# Recognition of tRNA 2-thiouridine synthesizing protein B by an antibody Fv

The target is tRNA 2-thiouridine synthesizing protein B from *Acinetobacter rudis*: MTSPDKSLYLVQSDYEKTLPILERIETIYSENDSIILMGEAVLHYMNQFLIEKSRIYILESELGLLNEELAPSHIKLLNSSQFADLVLEYNRCITFK

The starting antibody Fv is: VH: QVQLVQSGAEVKKPGSSVKVSCKASGGSFRFYTISWVRQAPGQGLEWMGWIFEKVGPTNYAQKFQGRVIITADESSNTAYMELNSLKSEDTAVYYCAKSPLMRSKKEKKKKKGPRIIWGQGTMVTVSS VL: DIVLTQTPLSLPVSLGDQASISCRSSQSYDPKTRTFVLHWYLQKPGQSPKLLIYKVSNRQSGVPDRFSGSGSGTDFTLKISRVEAEDLGVYFCSQRDWTLIYTFGAGTKLELK

Folding the sequences together gives this model.
Amino acid sequence: MTSPDKSLYLVQSDYEKTLPILERIETIYSENDSIILMGEAVLHYMNQFLIEKSRIYILESELGLLNEELAPSHIKLLNSSQFADLVLEYNRCITFK
Amino acid sequence: QVQLVQSGAEVKKPGSSVKVSCKASGGSFRFYTISWVRQAPGQGLEWMGWIFEKVGPTNYAQKFQGRVIITADESSNTAYMELNSLKSEDTAVYYCAKSPLMRSKKEKKKKKGPRIIWGQGTMVTVSS
Amino acid sequence: DIVLTQTPLSLPVSLGDQASISCRSSQSYDPKTRTFVLHWYLQKPGQSPKLLIYKVSNRQSGVPDRFSGSGSGTDFTLKISRVEAEDLGVYFCSQRDWTLIYTFGAGTKLELK
């Protein structure tokens, strides 16, 4: 069941643009929000803001882009079905490119 | 064909600093980490720290925190490791190593091992 | 902090012998969580380390099939079925987790009797 007070952030930005985007998300982030890192944004998985959060996701199909495919302890993996389900839980989805 | 070429051997006095360079030929640092590892004579390998890509974050081993500075210059494809306040115990061969952060879909499908490239090493001798 | 303990520290052999090198990690590997990777390197005198075995048991390209790796939990082993002169040198195990921090064992020197 979704809460009207929570947002899903889809971070699809190039590597160089992702840090400012995460800094902006940090200013508006609430404890029930979720973040999905996609593409080159995945390389920011060790960002200090993200390490403290429990609702940080990467698509399972994209974990293999990381060398050695290690699963960071703070990251949850989504298959396609789980991704769709997650999107449906949120009233607001915001995409950053 | 891709090589990491490090700067030449140095002899330093205690209390001084050293800055070792590591240049990648034929490639770039985009989507790579550069790590620095040292080896004292007759001893094992000791990780010092890494830097992401060109202007990404750094991470330093606790032992070297405050004494080591790792940087990279994408325009010259060169990474640097500076170690300050040298002691005789810092006498070692210093290696750089380049590791990819991302693999292409083609590389993933072929199940290739990690592409880790080591420099030739730089001997730094600290003596009075 | 992770510690890798290698045994033996020196392994004298004759050419053609079977050799076995052990690496014990202070952190137990759980395949469900993919917590870390364990690699093996060979360093010959005057050379930089070269990757032999990655992710416990996979040979790097160009590594002869006489090298094999195995292990689980905290205990990992590198075996050489028939030692050749080119295999002499120092073998290191290494461990890397998702933070990209490397830990190295102290090394095992494979040398002629």

Residues are numbered sequentially along each chain, not by an antibody convention. Binder residues are labelled heavy-chain or light-chain. All structures and binding outcomes here are computed predictions, and none comes from an assay.

The site combines helical residues of the target with a loop running from Leu66 to His74. Target Tyr15, Leu43, Tyr45, Met46 and Leu65 offer nonpolar surface, while Glu16, Glu40, Glu68 and Glu69 supply negative charge. In the starting model, heavy-chain CDR-H3 makes backbone hydrogen bonds with target Leu65 and Asn67, and CDR-H1 and CDR-H2 face the region around Tyr15 and Met46. The light chain surrounds target Glu68 and reaches Tyr45 and Pro72. Each mutant is made from, and compared with, the best design so far, called the working design.

## 1. Light-chain Phe36Ile

Light-chain Phe36Ile, in CDR-L1, is predicted to bind worse than the starting design. The phenylalanine only grazes target Leu70, yet the isoleucine mutant cannot be placed reliably on the target. So small a contact hardly explains the loss. The ring may instead support the shape of its own loop, and it is retained.

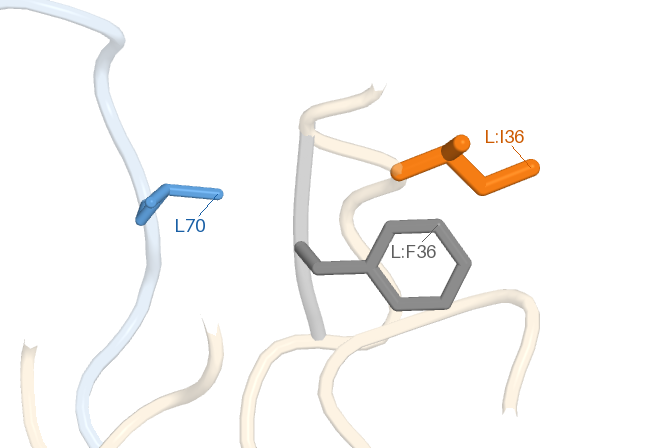
Light-chain Phe36Ile is overlaid on the earlier pose near target Leu70, with the old side chain gray, the new one orange and the target blue. Throughout, dashed lines are the polar contacts of just the one model drawn; the description keeps to bonds found in a majority of the models.

## 2. Heavy-chain Lys108His

Heavy-chain Lys108His, in CDR-H3, leaves predicted binding essentially unchanged. Both side chains rest against target Gly64. Histidine adds a hydrogen bond to target Glu69, and light-chain Arg34 gains a backbone hydrogen bond with target Ala71. These additions bring no clear benefit, so lysine stays.

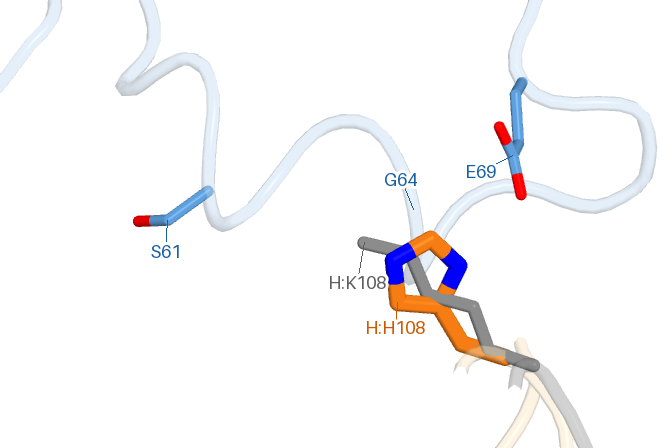
Heavy-chain Lys108His is shown with target Ser61, Gly64 and Glu69.

## 3. Heavy-chain Arg103Ile

The CDR-H3 mutant heavy-chain Arg103Ile outperforms the starting design in silico and becomes the working design. Arginine forms a salt bridge with target Glu69. Isoleucine gives this up and lies against target Asn67, preserving the backbone hydrogen bond with Leu65.

Heavy-chain Lys108 now pairs with target Glu69 and bonds to the backbone of Gly64. Farther away, heavy-chain Phe52 gains contact with target Tyr15, while heavy-chain Lys54 loses its salt bridge to target Glu16. A plausible reading is that isoleucine adds packing at little electrostatic cost, because a nearby lysine takes over the arginine's partner.

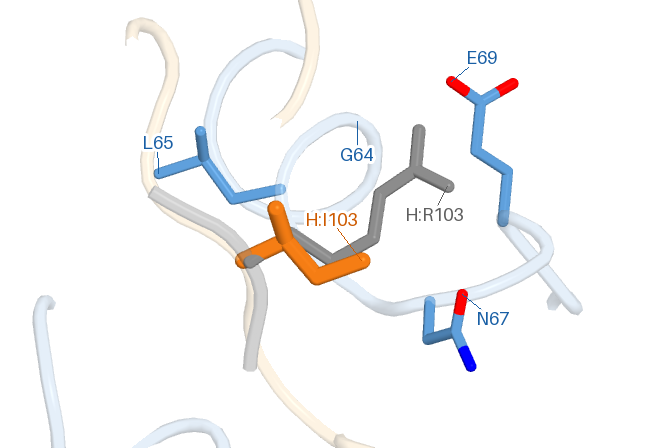
Heavy-chain Arg103Ile is shown with target Gly64, Leu65, Asn67 and Glu69.

## 4. Heavy-chain Ile103Val and Ser104Ala

Together, heavy-chain Ile103Val and Ser104Ala in CDR-H3 are predicted to destabilize the complex. Valine keeps the contacts with target Leu65 and Asn67, but alanine lacks serine's faint contact with Leu65. Heavy-chain Lys108 loses its bonds to target Gly64 and Glu69, while light-chain Trp98 gains contact with target Ser73. Trimming these side chains may shift the loop, although neither mutation can be blamed alone. Both are dropped.

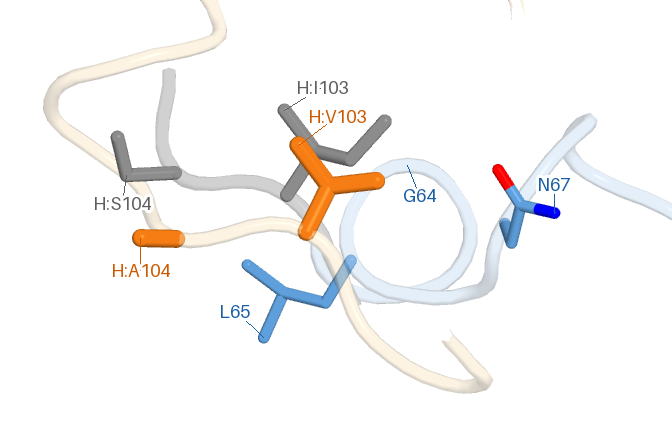
Heavy-chain Ile103Val and Ser104Ala appear beside target Gly64, Leu65 and Asn67.

## 5. Heavy-chain Arg115Leu and light-chain Lys55Tyr

Combining heavy-chain Arg115Leu in CDR-H3 with light-chain Lys55Tyr in CDR-L2 gives a mutant predicted to bind far worse. In the working design, the arginine brushes target Asn67 and the lysine lies against target Glu68. The mutant has no dependable docked arrangement and is discarded. Removing positive charge beside an acidic loop is a possible cause, but the two effects are not separated.

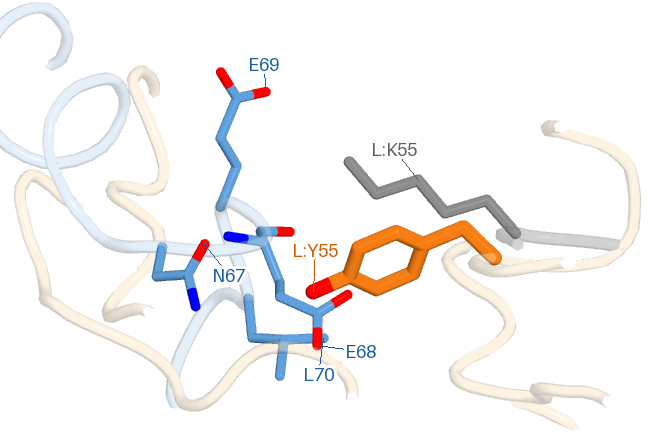
Light-chain Lys55Tyr is overlaid on the earlier pose beside target Asn67, Glu68, Glu69 and Leu70.

## 6. Heavy-chain Lys108Leu

Heavy-chain Lys108Leu underperforms the working design in silico. Leucine touches target Gly64, but its side chain can neither hydrogen-bond to that backbone nor pair with Glu69. Heavy-chain Pro114 also loses contact with target Glu68, and new contacts elsewhere do not compensate. Since histidine is tolerated in the starting background and also reaches Glu69, the position appears to favor a polar partner for that carboxylate. Lysine is kept.

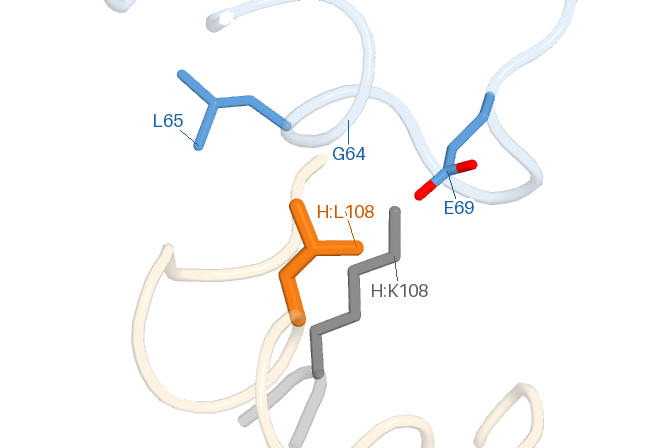
Heavy-chain Lys108Leu is shown with target Gly64, Leu65 and Glu69.

## 7. Light-chain Tyr102Trp

With light-chain Tyr102Trp in CDR-L3, predicted binding stays about the same. Neither aromatic side chain makes a persistent contact with the target, so the larger ring presumably has nothing to add. The working design retains tyrosine.

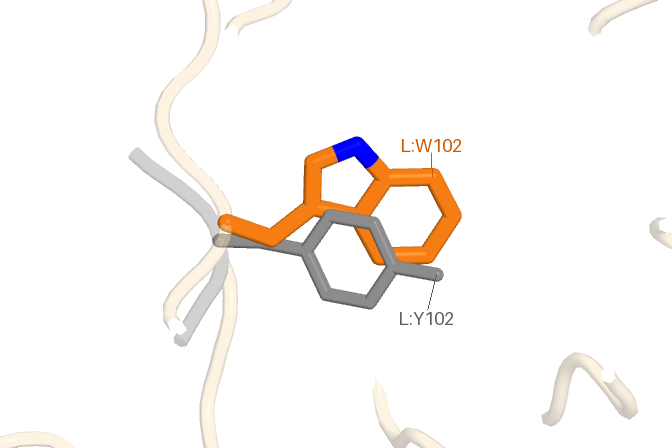
Light-chain Tyr102Trp is shown with no target residue near enough to draw.

## 8. Heavy-chain Pro57Leu

Heavy-chain Pro57Leu, in CDR-H2, is predicted to bind worse and is not adopted. Proline skims target Tyr15, whereas leucine settles against Met46, and other heavy-chain residues gain contacts with target Tyr15 and His44. In CDR-H3, however, heavy-chain Lys105 leaves target Leu65, and heavy-chain Lys108 loses its hydrogen bond to target Gly64. Those losses, or the removal of proline's backbone restraint, may outweigh the added packing.

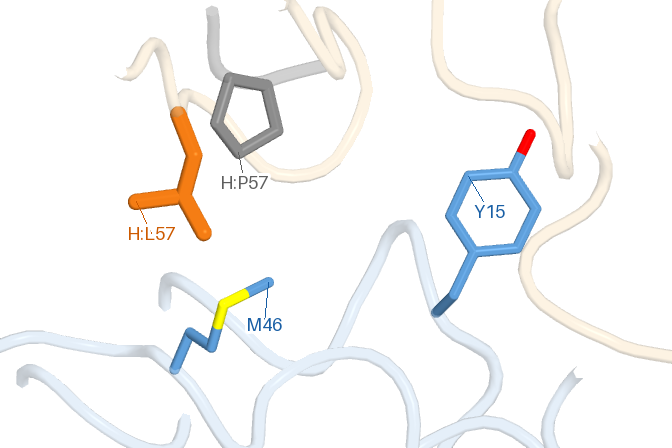
Heavy-chain Pro57Leu appears with target Tyr15 and Met46.

## 9. Heavy-chain Leu101Asn

Heavy-chain Leu101Asn, in CDR-H3, is predicted to destabilize the complex severely. Leucine meets target Leu43 while its backbone hydrogen-bonds with that of Asn67. With asparagine, no trustworthy binding geometry emerges. The two side chains are similar in size, which suggests that the difficulty is a polar amide facing a nonpolar surface. Leucine stays.

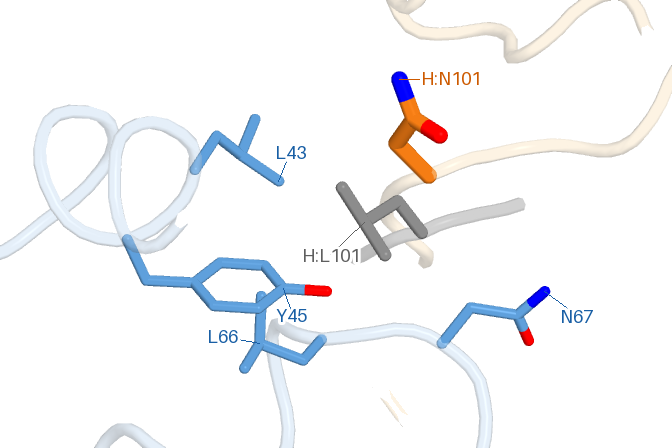
Heavy-chain Leu101Asn is shown with target Leu43, Tyr45, Leu66 and Asn67.

## 10. Light-chain Trp98Ile

Light-chain Trp98Ile, in CDR-L3, underperforms by a wide margin in silico and is set aside. Tryptophan spans target Tyr45, Met46, Pro72 and His74, and makes a backbone hydrogen bond with Tyr45. The mutant's position on the target is uncertain. Hydrophobicity alone seems insufficient here, perhaps because a short, branched side chain cannot bridge two target loops as the indole does.

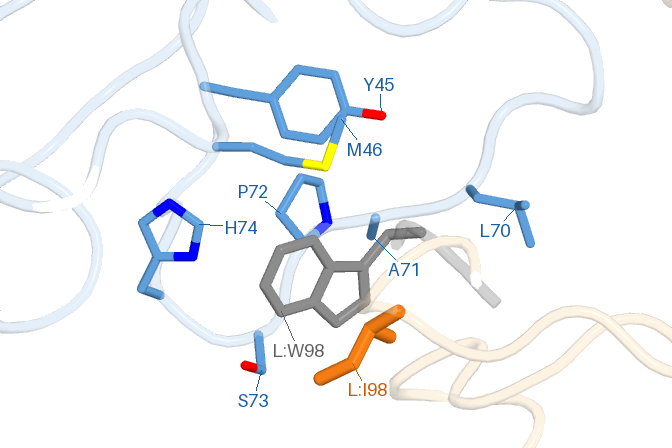
Light-chain Trp98Ile is overlaid on the earlier pose with target Tyr45, Met46 and Leu70 through His74.

## 11. Heavy-chain Phe31Tyr and Leu101Val

The mutant carrying heavy-chain Phe31Tyr in CDR-H1 and Leu101Val in CDR-H3 is predicted to bind worse. Tyrosine retains the ring's contacts with target Tyr15, Glu40 and Leu43 and adds a hydrogen bond to Glu40. Valine retains leucine's contacts with target Leu43 and Asn67.

The losses lie elsewhere: heavy-chain Pro114 parts from target Glu68, and light-chain Arg34 loses its backbone bond with target Ala71. Looser packing by valine or the cost of burying a hydroxyl could contribute, but the pair does not distinguish them. Neither mutation is kept.

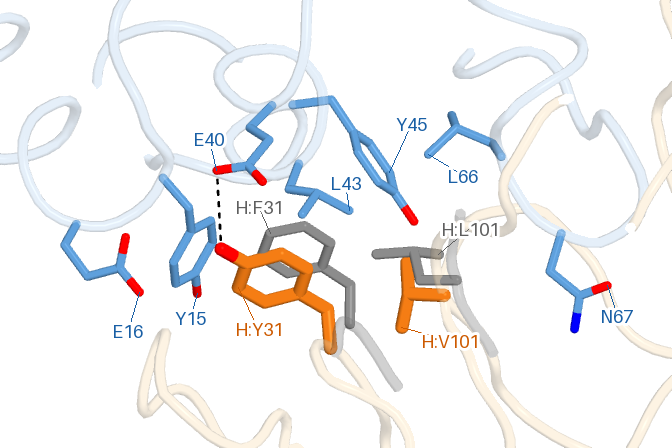
Heavy-chain Phe31Tyr and Leu101Val appear with target Tyr15, Glu16, Glu40, Leu43, Tyr45, Leu66 and Asn67.

## 12. Light-chain Trp98Ser

Light-chain Trp98Ser is predicted to bind far worse than the working design. Serine contacts target Pro72 and Ser73 and forms a backbone hydrogen bond with the latter, but abandons Tyr45, Met46 and His74. Other contacts shift too, with heavy-chain Phe31 leaving target Glu40 and heavy-chain Phe52 leaving target Tyr15. The new hydrogen bond apparently cannot replace a broad aromatic surface, and tryptophan stays.

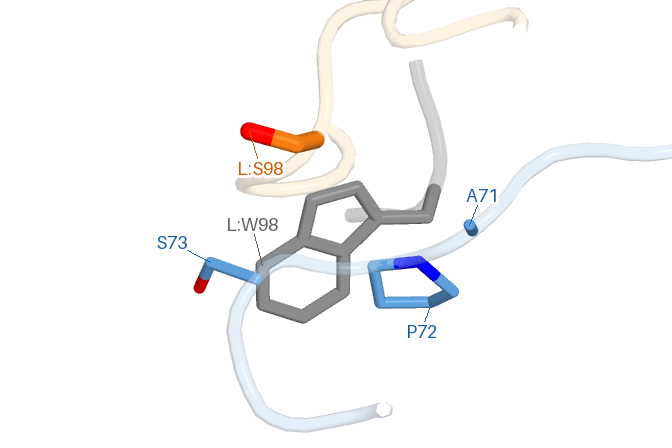
Light-chain Trp98Ser is shown with target Ala71, Pro72 and Ser73, the old binder overlaid on the new pose.

## 13. Light-chain Trp98Met

Light-chain Trp98Met is predicted to destabilize the complex greatly and is rejected. Of tryptophan's target partners, methionine keeps only Pro72. Heavy-chain Trp50 loses target Met46 as heavy-chain Pro57 gains it, among other rearrangements. With branched, small polar and flexible nonpolar replacements all faring poorly, the likely requirement is the size and flatness of the indole.

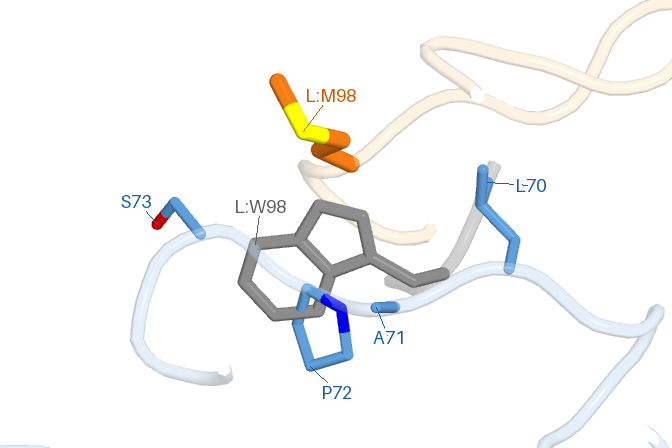
Light-chain Trp98Met is shown with target Leu70 through Ser73, the old binder overlaid on the new pose.

## 14. Heavy-chain Arg115Lys and light-chain Val37Ala

Heavy-chain Arg115Lys with light-chain Val37Ala underperforms badly in silico. The CDR-L1 valine lies against target Glu68 and Leu70, while the arginine has only a marginal contact with Asn67. The mutant yields no reliable model of the complex and is dropped. Charge is conserved, so lost valine packing is one explanation. However, mutant 5 also replaces heavy-chain Arg115, and a structural role for that arginine would fit both results.

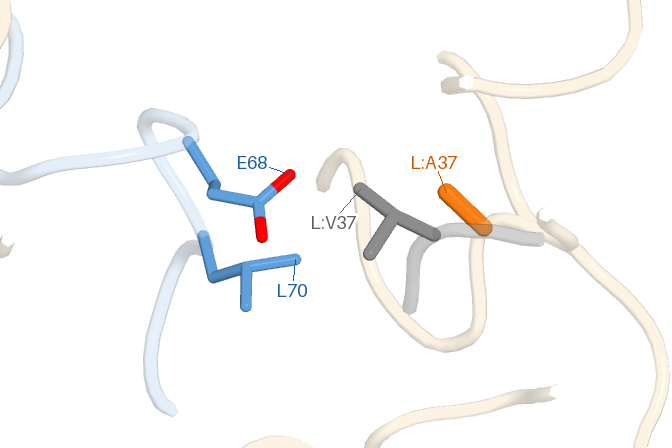
Light-chain Val37Ala is overlaid on the earlier pose beside target Glu68 and Leu70.

## 15. Heavy-chain Ser104Phe

Heavy-chain Ser104Phe, in CDR-H3, is predicted to bind worse. Serine's glancing contact with target Leu65 disappears, and the ring finds no lasting partner, although light-chain Trp98 gains target Ser73. These small changes do not explain the outcome well. A small polar residue may simply suit this loop, a view consistent with mutant 4, and serine remains.

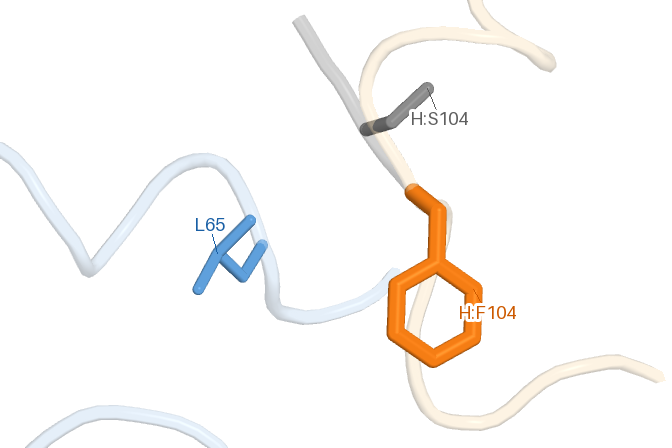
Heavy-chain Ser104Phe appears near target Leu65.

## 16. Heavy-chain Val55Arg and light-chain Thr35Gln

Heavy-chain Val55Arg in CDR-H2 and light-chain Thr35Gln in CDR-L1 are together predicted to stabilize the complex, and both enter the working design. Neither valine nor arginine contacts the target consistently. Threonine lightly touches target Leu70 and Ala71, and glutamine only Leu70. Nearby in CDR-H2, heavy-chain Glu53 gains contact with target Tyr15. The direct contacts do not account for the improvement. Added positive charge near an acidic surface might help, but neither mutation is tested alone.

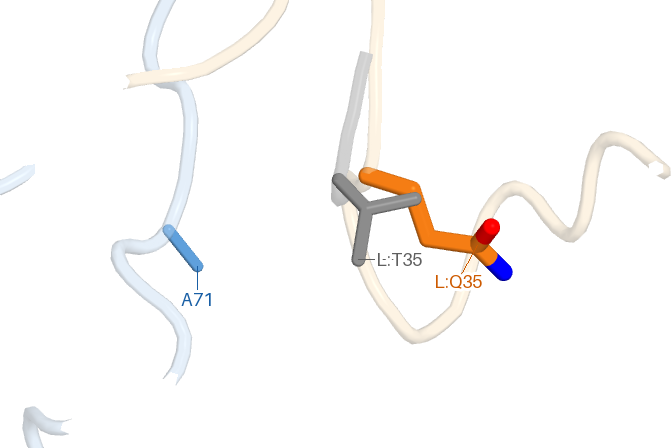
Light-chain Thr35Gln is shown with target Ala71.

## The resulting design

The best design overall carries heavy-chain Val55Arg and Arg103Ile with light-chain Thr35Gln. It is predicted to bind far better than the starting Fv, and its interface is modelled with moderate confidence.

Its sequence is: VH: QVQLVQSGAEVKKPGSSVKVSCKASGGSFRFYTISWVRQAPGQGLEWMGWIFEKRGPTNYAQKFQGRVIITADESSNTAYMELNSLKSEDTAVYYCAKSPLMISKKEKKKKKGPRIIWGQGTMVTVSS VL: DIVLTQTPLSLPVSLGDQASISCRSSQSYDPKTRQFVLHWYLQKPGQSPKLLIYKVSNRQSGVPDRFSGSGSGTDFTLKISRVEAEDLGVYFCSQRDWTLIYTFGAGTKLELK

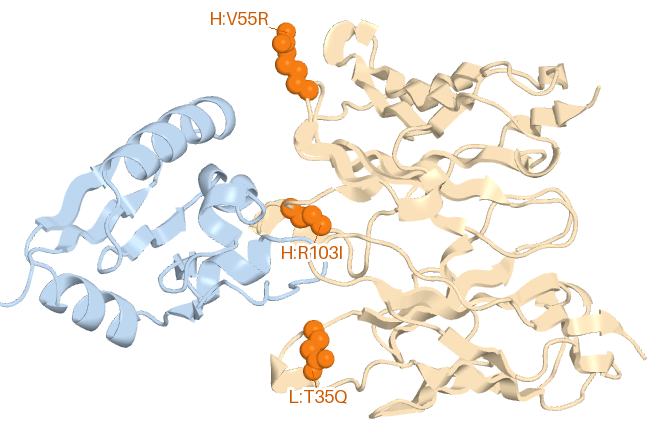
The whole final complex is shown with the target pale blue, the binder pale orange and side chains that differ from the start as orange spheres.

## What the target wants from a binder

The predictions favor well-fitted nonpolar side chains at the center of the site. The clearest cases are light-chain Trp98, whose indole spans target Tyr45, Met46, Pro72 and His74, and heavy-chain Leu101, which in the final model meets target Leu43, Tyr45 and Leu66. Heavy-chain residues 100 to 103 hold target Leu65 and Asn67 through backbone hydrogen bonds, with isoleucine favored over arginine at 103. Heavy-chain Phe31, Trp50 and Phe52 supply further aromatic contact, although their individual contributions are untested.

Around the acidic loop, the models favor polar or positive partners: heavy-chain Lys108 for target Glu69 and, less directly supported, light-chain His39 and Lys55 for target Glu68. Paired mutations also argue for keeping light-chain Val37 and heavy-chain Arg115.

The changes to avoid, on these predictions, are shrinking light-chain Trp98, making heavy-chain Leu101 polar and making heavy-chain Lys108 nonpolar. Light-chain Phe36 and heavy-chain Pro57 and Ser104 also call for caution, since the replacements tried there weaken predicted binding even though the original residues hardly reach the target.